User: A lone proline sits among the leucines, alanines and acidic residues of a site on the carrier domain-containing protein from Micromonosporaceae.

The target sequence is MPRKGYRETTMDILGELAGLLRDVTGEDERWAAAVTPESRLEDDLRLESVEVAALGEALRERYGVDLPAHLAALDLDELVDLTVGDLARLVTA

The starting design, an 88-residue minibinder, is SSAEEKERAAVEKLKGIKQKLNVLFAKVDAVKDDEGKEEPFKEYGKELEELVKELDEVIATSEMTPAVERATWAVKKLIVLAKQILSQ

The two are predicted to dock like this:
């Protein structure tokens, strides 16, 4: 839950997501700076299943979203092509 | 071609596993906040293990083309997420 009550912008959300992605992957700041809304979790970021699980816990804690339920609702084509931008839209919905 | 037919058949099997996972996630979601969830969670864990066996069979019997590999990876993500929820 945002502490200060500010309405977050898409750019703020992207930065926050890149930070969470850095945390769950153990990558460095340069890697995180290269994350874009078009970055695909599988093809570009190459997240392992345990990293996706850790990301889901972080998204639940920070934004109150249920990533597992969301991913289960996507068809396979949508799931394999999931992007950081798709995550940004999920957390701002 | 025959290779395209085999690839399509493998993806369809993976879609079938995905559909069963959707049902399992709905079952888990229905009870996950209940104090009595431990007993249904044991049952759902067994259902999940059967889906893992189905996935392993698809992997063992199918050519791992890029499309099949990506779909397999996606199904594996959901399985790991389900395992994590069921362990809580």
């Amino acid at each position: 839950m945002p502490r200060k009550g500010y309405r977050e912008t898409t750019m703020d959300i992207l930065g926050e997501l890149a930070g969470l992605l850095r945390d769950v992957t153990g990558e460095d700041e340069r890697w995180a700076a290269a994350v874009t809304p078009e970055s695909r979790l599988e093809d570009d970021l190459r997240l392992e299943s345990v990293e996706v699980a850790a990301l889901g816990e972080a998204l639940r804690e920070r934004y109150g979203v249920d990533l597992p339920a969301h991913l289960a609702a996507l068809d396979l084509d949508e799931l394999v092509d999931l992007t950081v931008g798709d995550l940004a839209r999920l957390v701002t919905a | 071609s025959s290779a395209e037919e085999k690839e399509r058949a493998a993806v369809e099997k993976l879609k079938g596993i995905k559909q069963k996972l959707n049902v399992l996630f709905a079952k888990v979601d229905a009870v996950k906040d209940d104090e009595g969830k431990e007993e249904p969670f044991k049952e759902y864990g067994k259902e999940l293990e059967e889906l893992v066996k189905e996935l392993d069979e698809v992997i063992a019997t199918s050519e791992m083309t890029p499309a099949v590999e990506r779909a397999t990876w996606a199904v594996k993500k959901l399985i790991v997420l389900a395992k994590q929820i069921l362990s809580q």

How are its variants compared?

Expert: Each carries a mutation in the binder and is compared with the reference, the best design so far. All structures and changes in binding are predicted, not measured.

User: Is the effect of Q84L on affinity positive, negative, or null?

Expert: Null, as predicted. Q84, on the binder's third helix, only grazes target A53 and E57, and leucine just brushes A53. Binder K77 gains a salt bridge to target E42, without evident benefit.

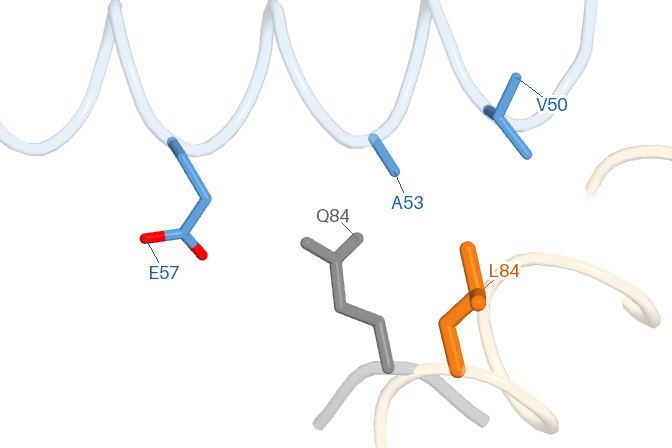
Q84L is shown with the old side chain gray, the new one orange, and target V50, A53 and E57 blue. Throughout, dashed lines are the polar contacts of just the one model drawn; the text follows the consensus of the predictions, so the two can differ.

User: Does Q84D retain, exceed, or fall short of the reference's binding?

Expert: It is predicted to retain it. Aspartate puts a like charge near target E57, but this marginal position seems to tolerate it.

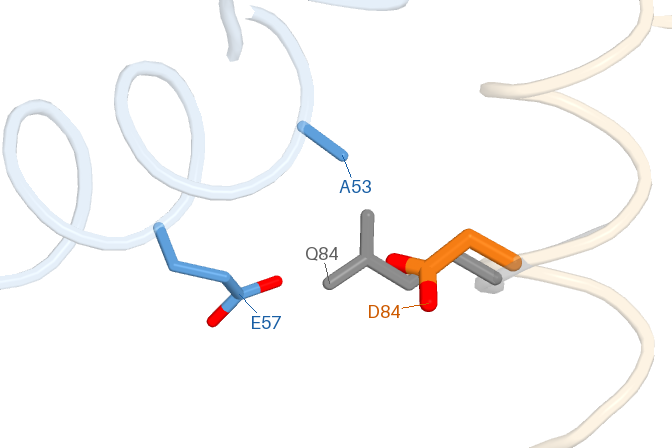
Q84D is shown with target A53 and E57.

User: Would K18V be expected to raise or lower binding?

Expert: Raise it, most likely, and this variant becomes the reference. On the first helix, lysine hydrogen-bonds to the target backbone at A72 and L74 and rests on L76. Valine lies against target D75 and L76, while binder N22 takes over those backbone bonds and binder A71 reaches target L76. A shorter, uncharged side chain may let its neighbours settle into place.

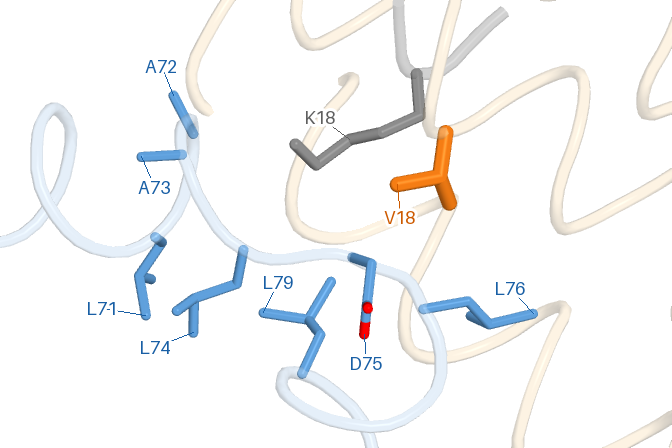
K18V is shown with target A72, L74, D75 and L76.

User: How does Q84M compare with the reference in affinity?

Expert: It matches the reference closely in predicted affinity. Methionine leans on target A53, which glutamine hardly reaches, but that appears to add little, and Q84 stays.

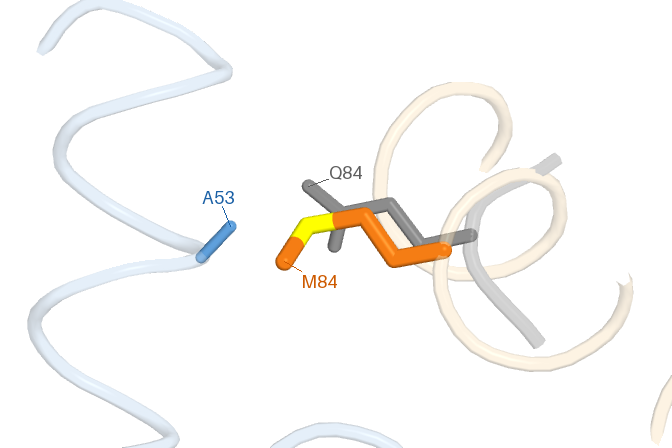
Q84M is shown with target A53.

User: After K15Y, does the binder bind more or less avidly?

Expert: Less avidly, the prediction suggests. Both side chains reach target L76 from the first helix, but lysine's salt bridge to target D77 becomes a hydrogen bond from tyrosine. That carboxylate probably prefers a charged partner.

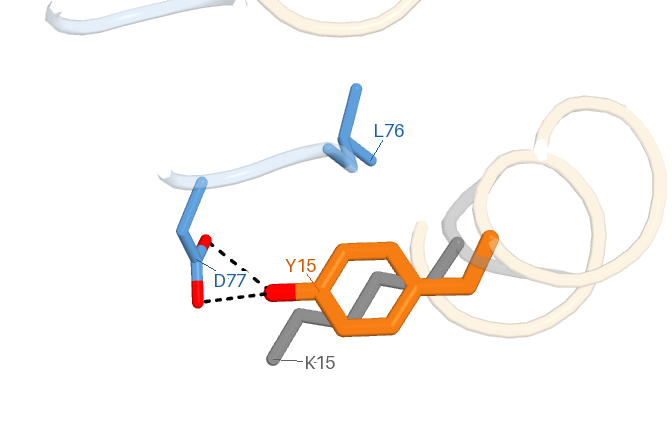
K15Y is shown with target L76 and D77.

User: Is the effect of R70M positive, negative, or null?

Expert: Strongly negative for predicted binding. R70, on the third helix, lies against target V80 and forms a salt bridge with D43. The methionine variant cannot be placed reliably on the target, so its contacts are unknown. Losing a positive charge beside an acidic patch is a plausible cause.

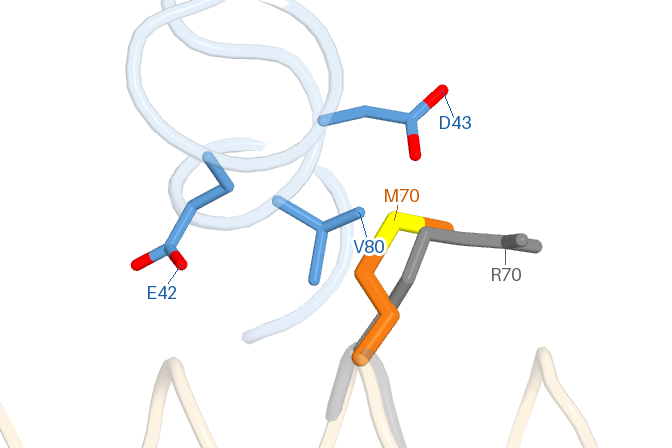
R70M is shown with target E42, D43 and V80.

User: Does A71Y retain, exceed, or fall short of the reference's binding?

Expert: It falls short in the prediction. This third-helix alanine sits against target L76. Tyrosine keeps that contact, reaches target V80 and hydrogen-bonds to D77, while binder R70 ends up near both target D81 and the like-charged R40. The ring may disturb a close fit despite the added contacts.

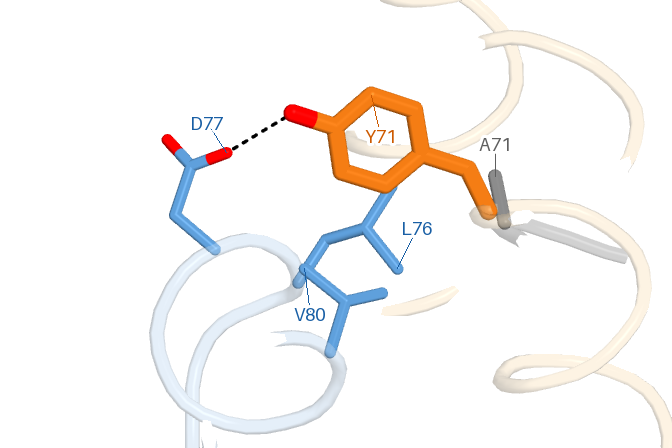
A71Y is shown with target L76, D77 and V80.

User: Would K76L raise or lower binding?

Expert: It is expected to lower it sharply. Lysine and leucine alike only skim target S49 from the third helix. Binder W73 loses its contact with target E48, but the contacts do not explain so large a drop.

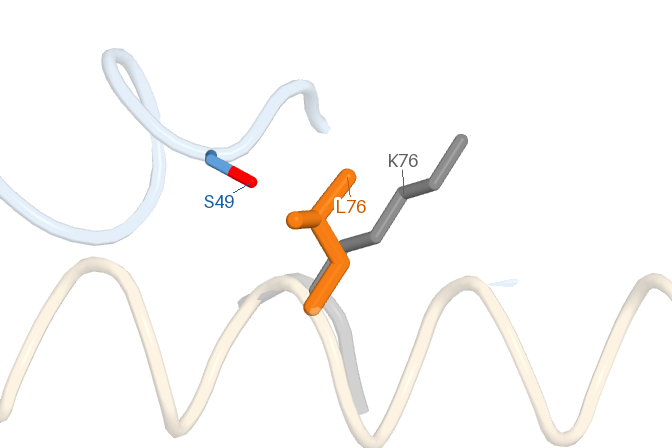
Binder K76L is shown with target S49.

User: How does N22Q compare with the reference?

Expert: Its computed affinity falls short. Glutamine keeps the hydrogen bonds from the first helix to the backbone of target A72 and L74, and presses on A72. However, binder V18 loses target D75 and L76, and binder K77 loses target S49. The extra length may nudge the surfaces apart.

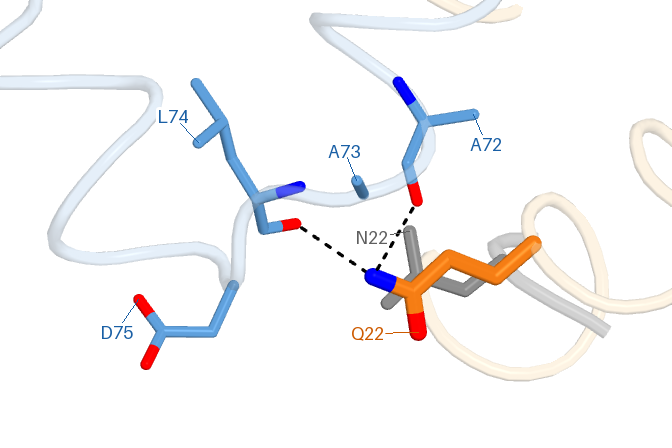
N22Q is shown with target A72, A73, L74 and D75.

User: After A82I, is binding more or less avid?

Expert: More avid, as modelled, and the mutation is carried forward. Neither residue keeps a steady contact with the target from this third-helix position. Binder F25 gains target P68 and A69, and binder L78 gains target A72, though binder L81 loses target A53. Isoleucine may act indirectly, by adjusting how the binder's helices fit together.

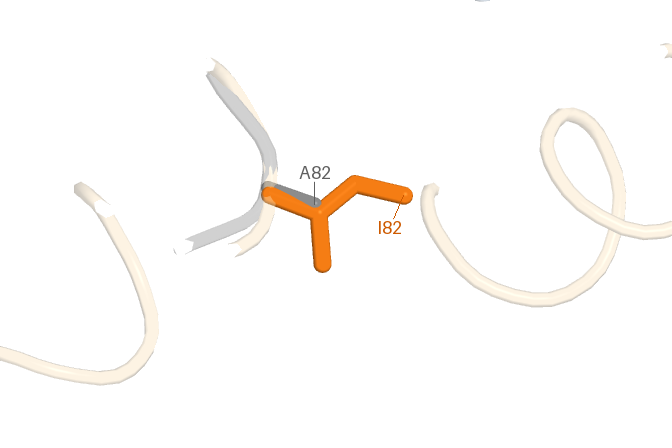
A82I is shown with no target residue close enough to draw.

User: Is the effect of V80F positive, negative, or null?

Expert: Positive for predicted affinity, making this the reference. From the third helix, valine meets only target S49, whereas phenylalanine spreads over S49, V50 and A53. Binder L81 also shifts from target L71 to A53. The ring probably buries surface that valine cannot reach.

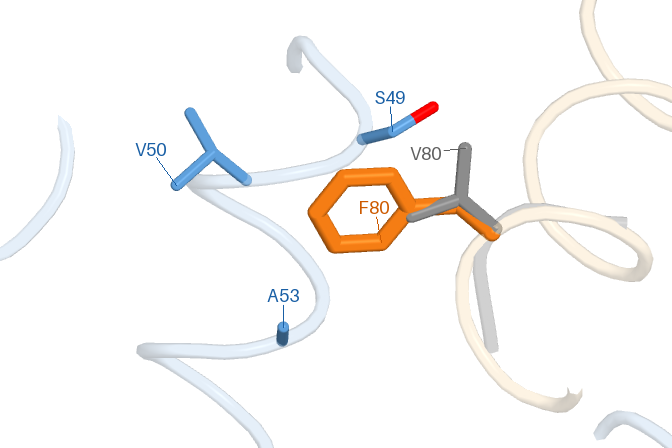
Binder V80F is shown with target S49, V50 and A53.

User: Does L81I retain, exceed, or fall short of that binding?

Expert: It is expected to retain it, so leucine stays. Both isomers touch target P68 from the third helix, and isoleucine trades target A53 for L71, apparently an even exchange.

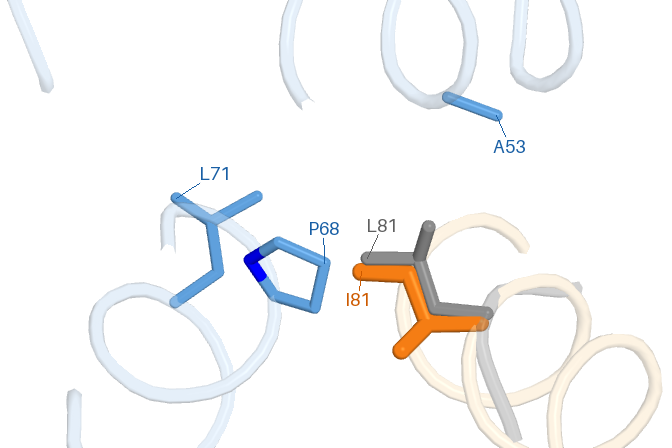
L81I is shown with target A53, P68 and L71.

User: Would V18Q be expected to raise or lower binding?

Expert: Neither; predicted binding is about unchanged, and valine stays. Glutamine keeps target D75 and L76, gives up L79, and hydrogen-bonds to the backbone of L74 and L76. Polar contacts may make up for the lost packing.

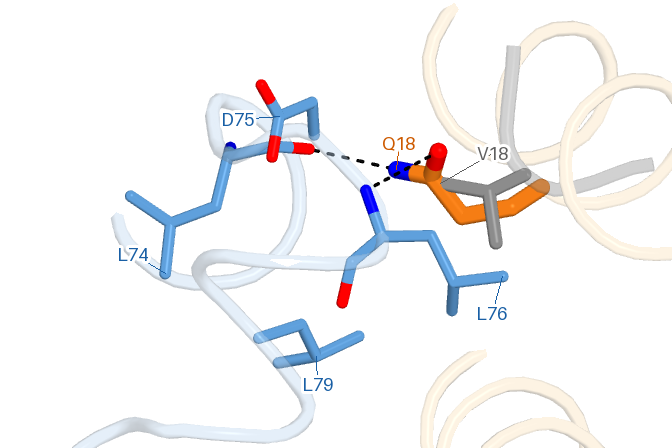
V18Q is shown with target L74, D75, L76 and L79.

User: How does F25I compare in affinity?

Expert: It is predicted to fall far short of the reference. The first-helix phenylalanine covers the target's proline, P68, along with A69 and A72, while isoleucine reaches only A72. Aromatic rings stack well on proline, and a shorter branched chain probably leaves this patch exposed.

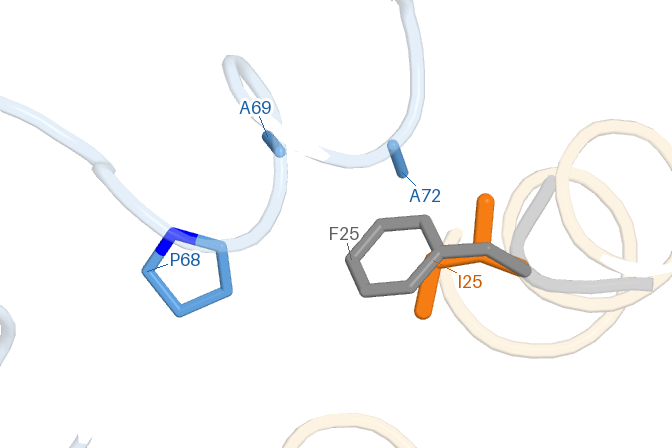
F25I is shown with target P68, A69 and A72.

User: After R70Y, does the binder hold on more or less avidly?

Expert: Far less avidly, by prediction. Arginine pairs with target D43 and touches V80, whereas the tyrosine variant has no dependable bound arrangement. Like methionine, tyrosine is neutral, which again suggests that charge matters here.

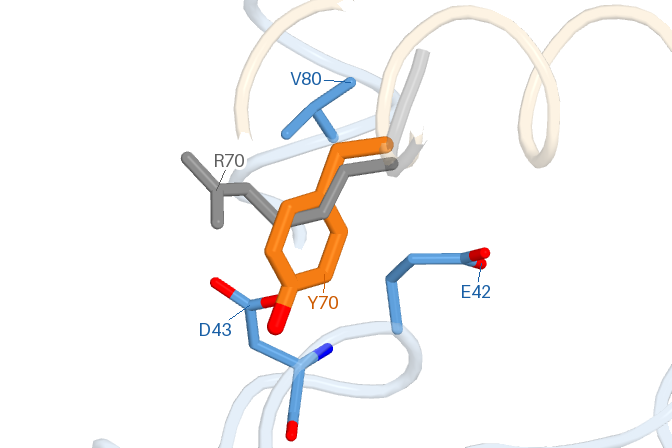
R70Y is laid onto the earlier design's pose, with target E42, D43 and V80.

User: Is the effect of F25W positive, negative, or null?

Expert: Null for computed affinity, so phenylalanine stays. Tryptophan covers the same target residues, P68, A69 and A72, supporting the idea that a broad aromatic face is what counts.

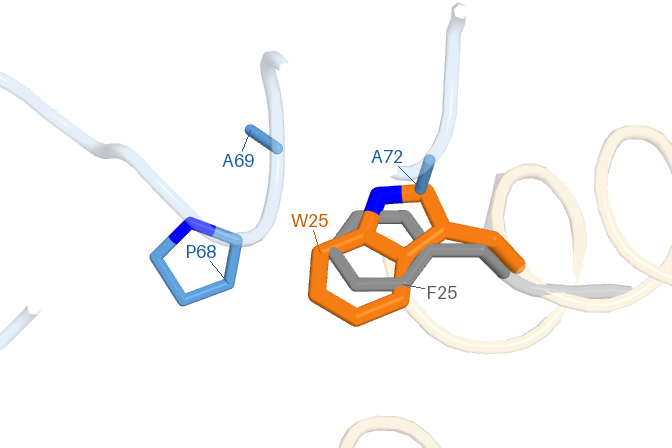
F25W is shown with target P68, A69 and A72.

User: Does L81N retain, exceed, or fall short of the reference's binding?

Expert: It retains it, as modelled, and the reference stands. Asparagine keeps target P68 and loses A53, while target A72 gains packing from binder N22 and loses it from binder L78. This position does not seem to require a hydrophobic residue.

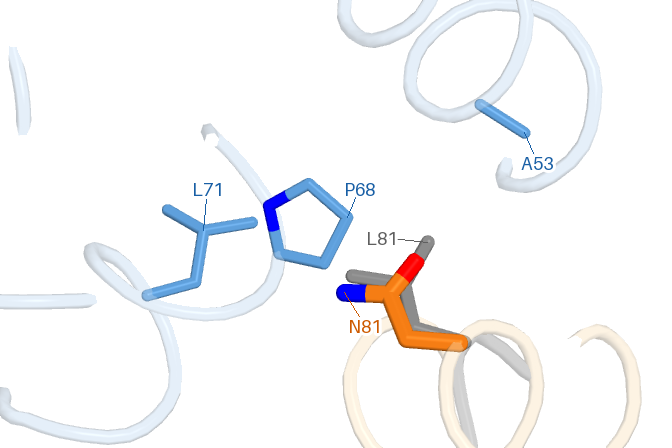
L81N is shown with target A53, P68 and L71.

User: Would K53A raise or lower binding?

Expert: Neither is expected, and lysine stays. This position lies on the binder's second helix, where neither side chain makes lasting contact with the target.

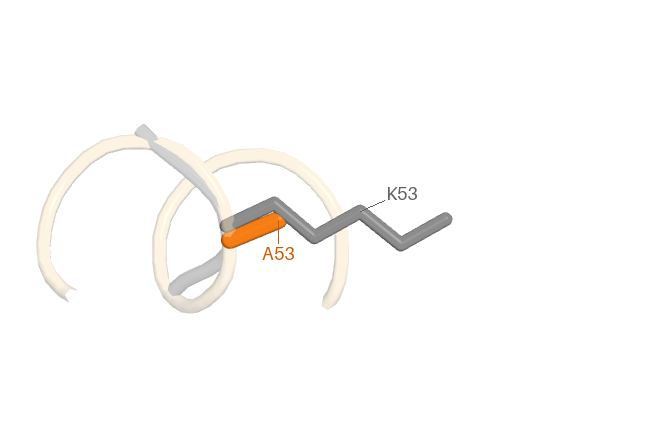
Binder K53A is shown with no target residue close enough to draw.

User: How does K77L compare with the reference?

Expert: It outperforms the reference in predicted affinity and replaces it. The third-helix lysine forms a salt bridge with target E42, hydrogen-bonds to the L47 backbone and touches E48, S49 and V52. Leucine keeps only S49 and V52, but binder W73 now bonds to that backbone and rests on target L41. Binder R70 moves to target E42, giving up its salt bridge with D43. Leucine may make room for the tryptophan while avoiding the cost of burying a charge.

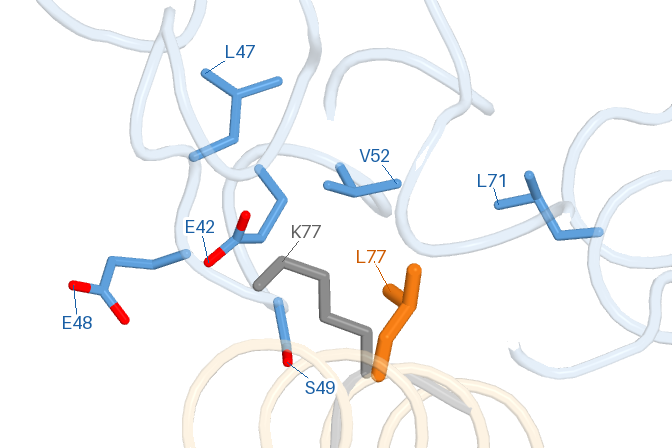
K77L is shown with target E42, L47, E48, S49 and V52.

User: Which design is best overall?

Expert: The one with K18V+K77L+V80F+A82I, which is predicted to bind far better than the start and has a confidently modelled interface.

Its sequence is SSAEEKERAAVEKLKGIVQKLNVLFAKVDAVKDDEGKEEPFKEYGKELEELVKELDEVIATSEMTPAVERATWAVKLLIFLIKQILSQ

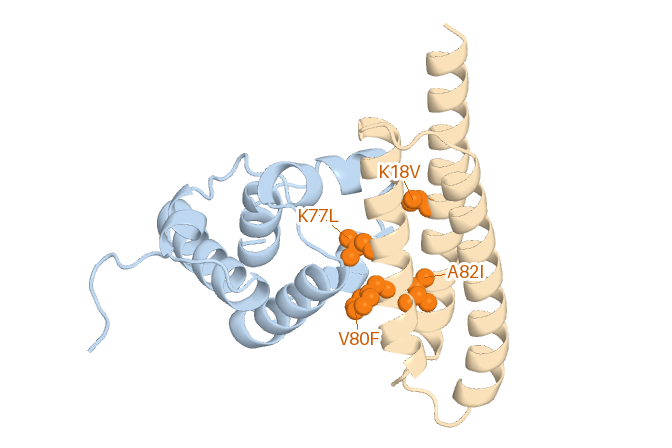
The whole final complex is shown with the target pale blue, the binder pale orange, and side chains that differ from the start as orange spheres.

User: What does this target want from a binder?

Expert: The predictions favor a largely nonpolar face built from the first and third helices, with well-placed polar groups. On the first helix, they favor an aromatic ring at 25 over target P68, A69 and A72, asparagine at 22 for the target backbone, an uncharged valine or glutamine at 18, and lysine at 15 beside target D77.

On the third helix, they favor phenylalanine at 80 across target S49, V50 and A53, leucine at 77 against target S49 and V52, and isoleucine at 82 as indirect support. Arginine is preferred at 70 near the target's acidic residues, although its salt bridge is absent from the best design. Binder W73, A74 and L78 also line the interface, but no variant tests them. Positions 81 and 84 tolerate the substitutions tried.

The predictions argue against neutral replacements at binder positions 15 and 70, a bulky ring at 71, a longer side chain at 22 and loss of the ring at 25. They also disfavor leucine in place of binder K76, a reminder that a residue can matter while scarcely meeting the target.